The target was a bacterial thioredoxin.

Target sequence: MATTNLTKENFGSTIEGTDVVLVDFWASWCGPCRRFGPIFEEASGRHDGVVFGKVDTEAEQDLAFALDIQSIPTIMAFRAGVLVFRHSGLLNGAQVDDLVKQVKELDPEKLKEKVREGSAD

Starting nanobody, numbered sequentially along the chain: EVQLVESGGGLVQAGGSLRLSCAASGFTVGYIAMYWYRQAPGKQRVVVASIGAGFSTDYSNSVKGRFTISRDNAKNTVYLQMNSLKPEDTAVYYCARLSVSALRLGFHWGQGTQVTVSS

Modelled complex:
Amino acid sequence: MATTNLTKENFGSTIEGTDVVLVDFWASWCGPCRRFGPIFEEASGRHDGVVFGKVDTEAEQDLAFALDIQSIPTIMAFRAGVLVFRHSGLLNGAQVDDLVKQVKELDPEKLKEKVREGSAD
Amino acid sequence: EVQLVESGGGLVQAGGSLRLSCAASGFTVGYIAMYWYRQAPGKQRVVVASIGAGFSTDYSNSVKGRFTISRDNAKNTVYLQMNSLKPEDTAVYYCARLSVSALRLGFHWGQGTQVTVSS
């Protein structure tokens, strides 16, 4: 089980350097975040090759503002450097596992095609 | 409110240069992927350059070696330096960022700036 602390210094390189990244935006004062933290940590042990990153929104206010984090917990997922999922609220362990599965199933070449064409879903 | 405002377009002779600017508000350009697209008359809008959430850049084959994307985080602005311009570079150029909700890909667009390259 291993999560990675993400800051404004390593956020970009982590996203670009990793095929699948999930990010948990949290704060210590946030009750639901304290419930989600263990769920996220446990999921990190089930998914080899996926970076599970955590952003402390109190320590990283500039990063949180730049990503338009308006409520916590917020979960993001990236596939091949492309933001493909954003959700505000709790997820349970099965939902996190399903999210990872869905993100892994996204074809990076089809994503690149959608971005190339500016095609919205 | 996310807003993107392009500027710097105009009329230029073939072989010339222009620098486009994209001033952003409502978010910080330094932490997300930013893109330049163009739409030539009668053609689909296509990406010509991207700069990632890190610092990686990518270009379409038609502009590699001639165009350079960059950003200035202090000014919250993304640039497209266009050198060795050709008549086929004539298009409306758009700055964009991604917008995503629940695995649904979307885009925030600027209004665009016209670039016309005369031969």

All structures and binding effects described here were predicted by computer, and none was measured in a laboratory.

The I32P substitution in the binder's CDR1 was computed to be unfavorable. I32 had only grazed target L67, and the proline mutant could not be placed on the target with confidence. So slight a contact hardly explained the result. Proline lacks an amide hydrogen and restricts the backbone, so it may have distorted the loop.

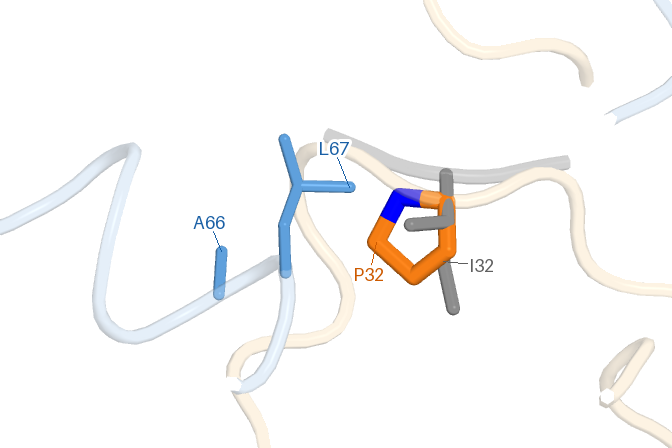
I32P beside target A66 and L67, with the old side chain in gray, the new one in orange and target residues in blue. Throughout, dashed lines are the polar contacts of just the one model drawn; the text goes by what most predictions agree on, which may be fewer bonds.

With L103V in CDR3, predicted affinity decreased. In the parent sequence, L103 made a backbone-to-backbone hydrogen bond with target V84 and lay against target V84, F85 and Q102. The mutant gave no reliable binding geometry. Valine is also hydrophobic, but it is shorter and branches closer to the backbone, and it probably could not cover the same surface.

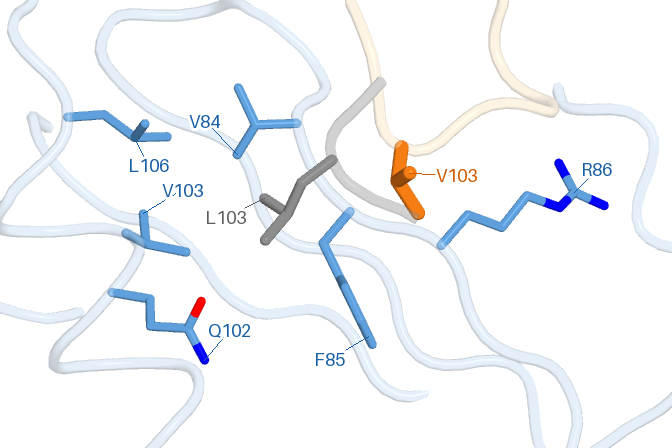
L103V with target V84, F85, R86 and Q102.

Y31K in CDR1 was predicted to be deleterious. The tyrosine had rested against target K8, L63 and A66, whereas the position of the lysine mutant was uncertain. A broad ring suits these mostly aliphatic neighbors. Lysine offers less packing surface, and its positive charge may have been unwelcome near target K8.

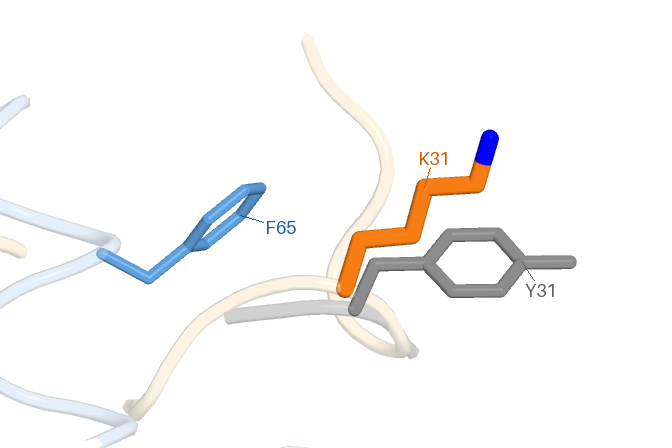
Y31K with target F65, shown with the old binder laid onto the new pose.

R104H in CDR3 was predicted to be neutral. The arginine had made only marginal contact with target V84 and D121, while the histidine packed against D121. R104 had formed no steady salt bridge with that aspartate, which may be why its charge was dispensable. The parent sequence was kept.

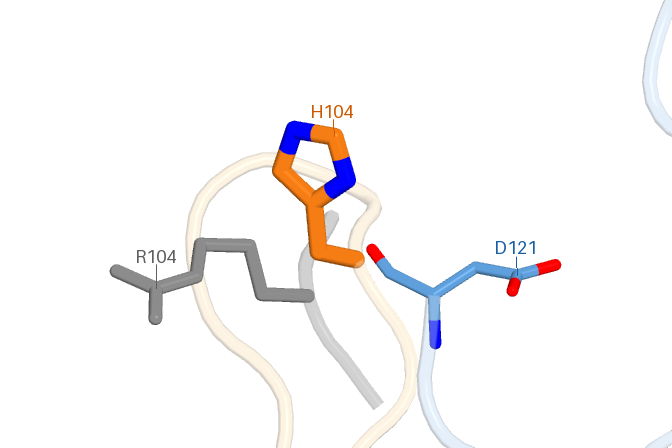
R104H next to target D121.

Predicted affinity was about the same after S101G, also in CDR3. The serine had brushed target R86, and the glycine brushed both V84 and R86. The hydroxyl apparently contributed little to the interface, and removing it created no firm contact. The substitution was not carried forward.

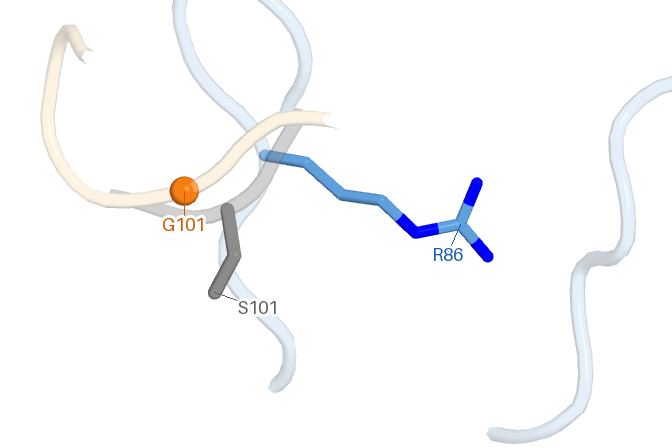
S101G near target R86.

The CDR3 mutant L105N had weaker predicted binding. L105 had leaned on target K114 while its backbone hydrogen-bonded to D121, the target's last residue. No dependable complex emerged with asparagine. Although similar in size, its polar amide is probably a poorer partner for the aliphatic stem of a lysine, and that packing may have helped to align the backbone bonds.

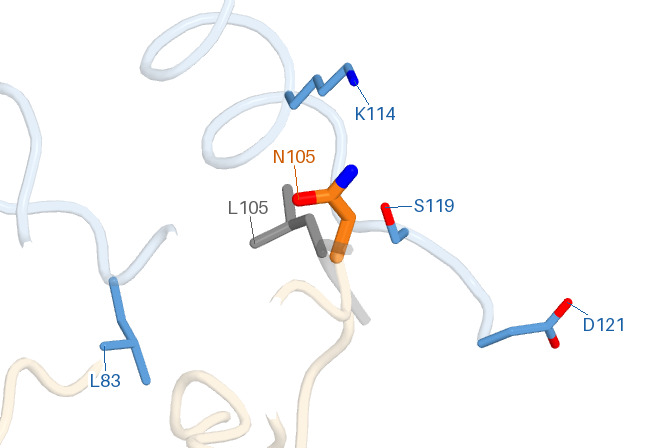
L105N among target L83, K114, S119 and D121.

When F55M in CDR2 was combined with F107H in CDR3, predicted affinity fell. Binder F55 had scarcely reached target E16, but F107 had lain along G118, S119 and A120 in the target's C-terminal tail. The mutant could not be positioned reliably. Putting a smaller, more polar ring against the tail seemed the likelier cause, although neither substitution was tested alone.

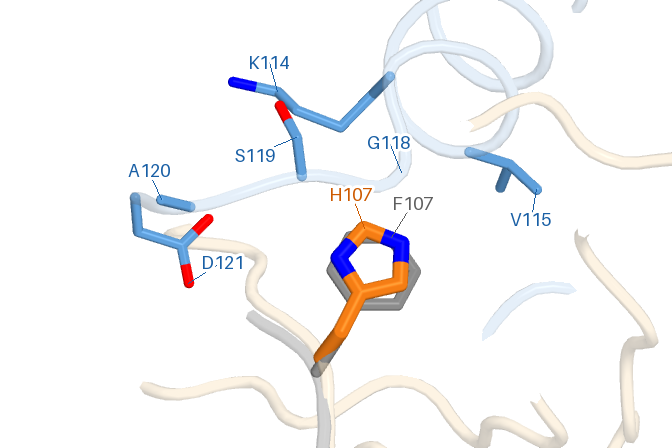
F107H with target K114, V115 and G118 through D121.

The pairing of T28M in CDR1 with R104Y in CDR3 was computed to be unfavorable. T28 had sat against target A66, and R104 had been at the fringe of target V84 and D121. The mutant's placement was too uncertain to assign new contacts. Since histidine had been tolerated at binder position 104, losing arginine was probably not the problem, but either the longer methionine or the bulky tyrosine could have been.

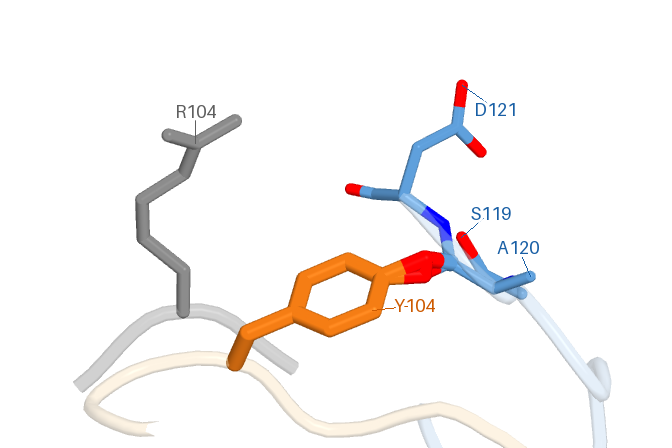
R104Y beside target S119, A120 and D121.

L105H lowered predicted affinity. As with asparagine, no convincing arrangement replaced the one in which leucine packed against target K114 and hydrogen-bonded through its backbone to target D121. Polar residues of different shapes had now both fared worse here, suggesting that the position needed a hydrophobic side chain.

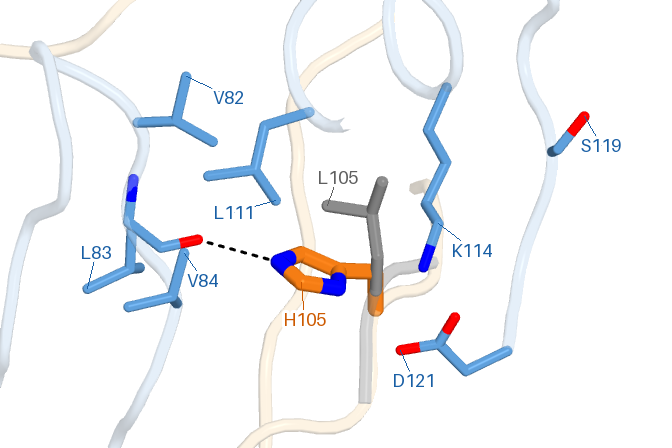
L105H with target V82, L83, V84, L111, K114 and D121.

In CDR2, G54R was predicted to be deleterious. The glycine backbone had hydrogen-bonded to target E16, as had binder A53 and S56. Arginine might seem a natural partner for glutamate, yet the mutant had no well-defined binding mode. Its long side chain may have crowded the target helix or disturbed the turn that presented the backbone to E16.

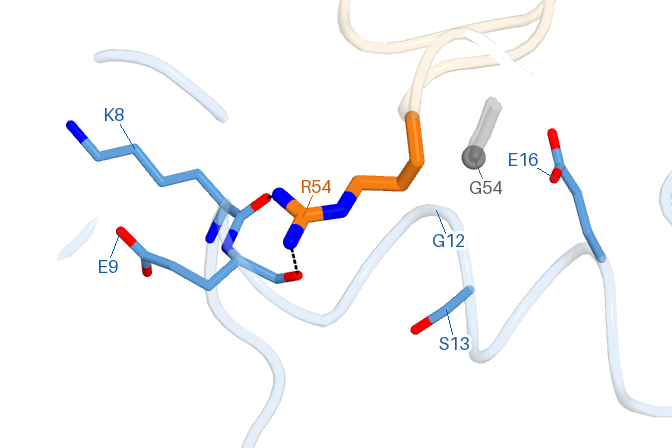
G54R facing target K8, E9, G12, S13 and E16.

With A102G in CDR3, predicted affinity rose sharply. The alanine had only skimmed target F85 and R86, whereas the glycine formed a backbone-to-backbone hydrogen bond with R86. Next door, binder L103 gave up its hydrogen bond and packing with target V84 but stayed against F85 and Q102. Removing the methyl group probably let the loop approach the target strand differently and pair with it farther along. This mutant became the parent sequence.

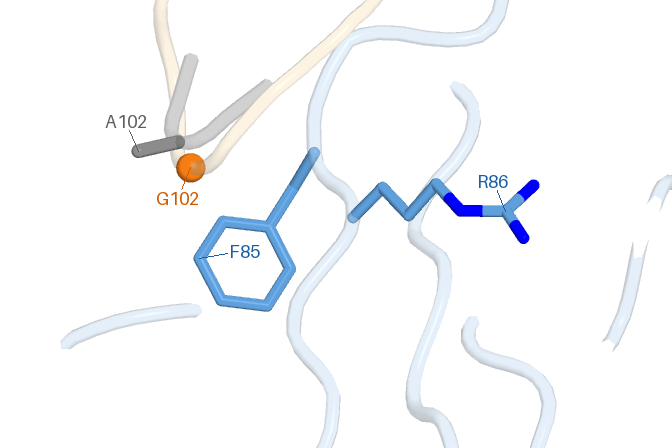
A102G alongside target F85 and R86.

On that background, the CDR3 double mutant L98M and L103A had weaker predicted binding. L98 had been in loose contact with target V82, L83 and V115, and methionine settled against V82. Alanine at binder position 103 lost the leucine's packing with target F85 and Q102, leaving glancing contacts with V84, F85 and D121. Elsewhere, binder L105 gained packing with target D121, and F107 lost it with target A120. Shortening L103 was a plausible cause, in line with L103V, but the methionine's share could not be separated.

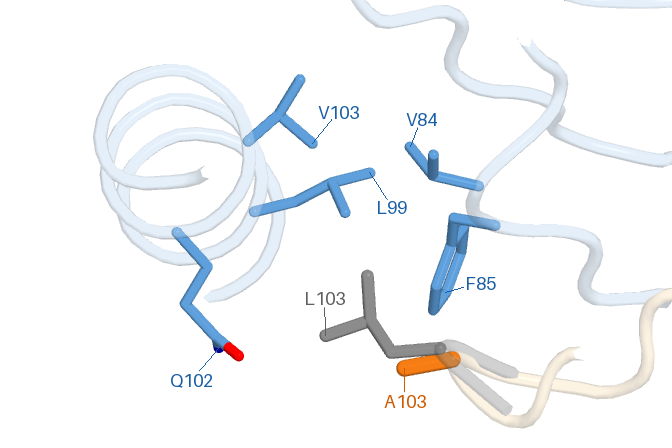
L103A with target V84, F85, L99 and Q102.

Y35N in CDR1 together with S56N in CDR2 was computed to be highly unfavorable. The Y35 ring had packed against target V115, which asparagine hardly reached. N56 kept a hydrogen bond to target E16 and added packing against it. Binder Y31, L105 and F107 also gained contact with target L67, D121 and V115, respectively. These additions did not rescue the mutant, perhaps because the tyrosine's cover over the hydrophobic valine mattered more, though S56N may also have contributed.

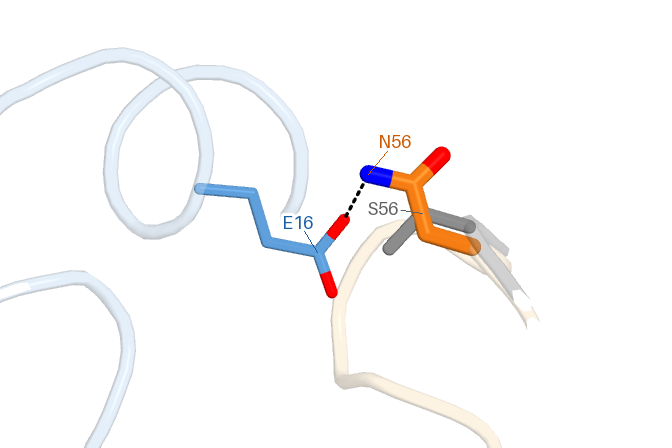
S56N next to target E16.

For G26A in CDR1 combined with F55G in CDR2, predicted affinity increased. Binder position 26 remained in only faint contact with target D68. At position 55, a phenylalanine that had grazed target E16 gave way to a glycine whose backbone hydrogen-bonded to it. Binder L105 also regained the packing with target K114 seen in the starting design. Glycine may have let CDR2 curl more closely around the carboxylate, but neither substitution was isolated. Both were carried into the parent sequence.

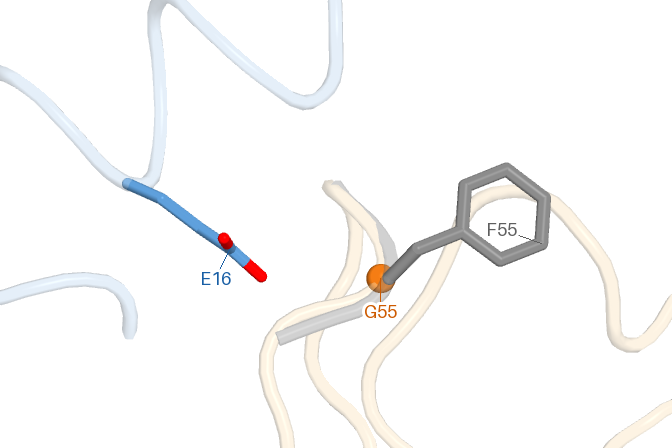
F55G beside target E16.

G54S was predicted to be neutral. Serine preserved the backbone hydrogen bond to target E16, added one from its hydroxyl and packed against target G12. Binder Y31 picked up contact with target D62, while G55 lost its bond to E16, so gains and losses may have cancelled. Set beside G54R on the earlier background, this suggested room for a small side chain but not a long, charged one. The parent sequence kept glycine.

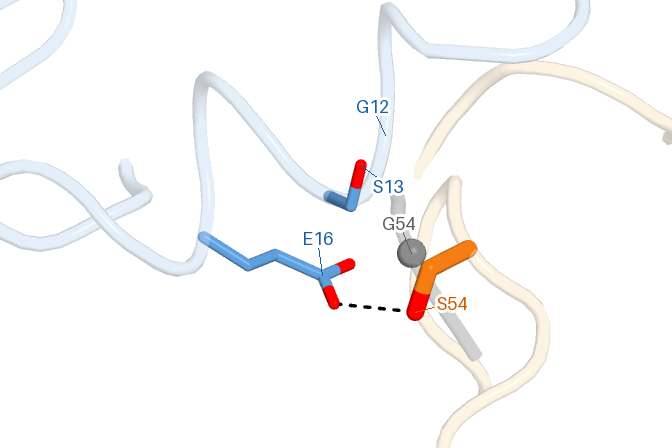
G54S with target G12, S13 and E16.

A33R in CDR1 made predicted binding much weaker. The alanine had no persistent contact with the target. Arginine formed a salt bridge with target E16, and the backbone bond from binder G55 to E16 disappeared. G54S had lost that same bond without a net penalty, so its loss was probably not the whole explanation. The large, charged side chain may have been costly to fit beside a glutamate already engaged by CDR2.

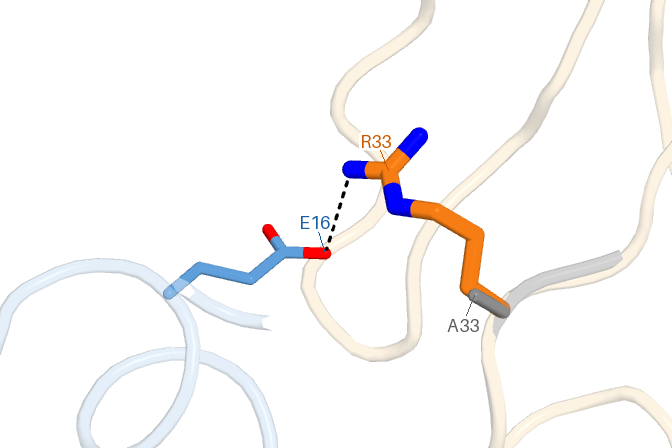
A33R and target E16.

With Y35W and S56G together, predicted affinity fell steeply. Tryptophan still lay against target V115, as tyrosine had. Glycine replaced the serine's side-chain hydrogen bond to target E16 with a backbone one, and binder G55 again lost its bond to E16. These modest contact changes did not fully explain so large a drop. The bigger ring may have fitted poorly, or a run of glycines without the serine hydroxyl may have left CDR2 too flexible.

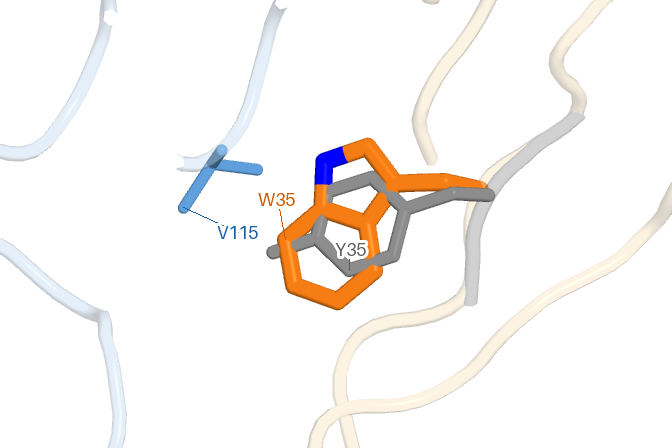
Y35W against target V115.

The best design overall carried G26A, F55G and A102G. Its predicted binding was much stronger than that of the starting nanobody, and its interface was modelled with confidence.

Final sequence: EVQLVESGGGLVQAGGSLRLSCAASAFTVGYIAMYWYRQAPGKQRVVVASIGAGGSTDYSNSVKGRFTISRDNAKNTVYLQMNSLKPEDTAVYYCARLSVSGLRLGFHWGQGTQVTVSS

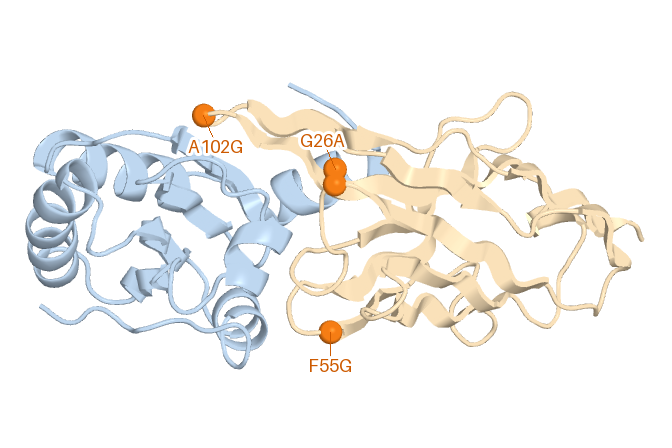
The whole final complex, with the target in pale blue, the binder in pale orange and the side chains that differ from the start as orange spheres.

Against this target, the predictions favored small residues where the binder's backbone made the hydrogen bonds. Glycine at binder position 102 paired with target R86 and was the only substitution to help on its own. In CDR2, the preferred arrangement gathered the backbones of A53, G54 and G55 and the hydroxyl of S56 around target E16, with serine tolerated at position 54.

Around those bonds, the predictions favored keeping aromatic and aliphatic side chains. Binder Y31 covered target K8, L63 and A66, with T28 also on A66. Binder V100 lay along target L83 through R86, a full-length leucine at 103 met target F85 and Q102, and another at 105 met target K114 while its backbone held D121. Binder Y35 and F107 engaged target V115 and the tail beyond it, supported by framework residues Y37, V47 and W109, which were never varied. Binder positions 101 and 104 accepted glycine and histidine, respectively, without benefit.

The predictions disfavored lysine at binder position 31, proline at 32, arginine at 33 or 54, a shorter side chain at 103 and polar residues at 105. They also argued strongly against replacing Y35 and S56 together. At target E16, they preferred a compact loop of neutral hydrogen-bond donors to an added salt bridge.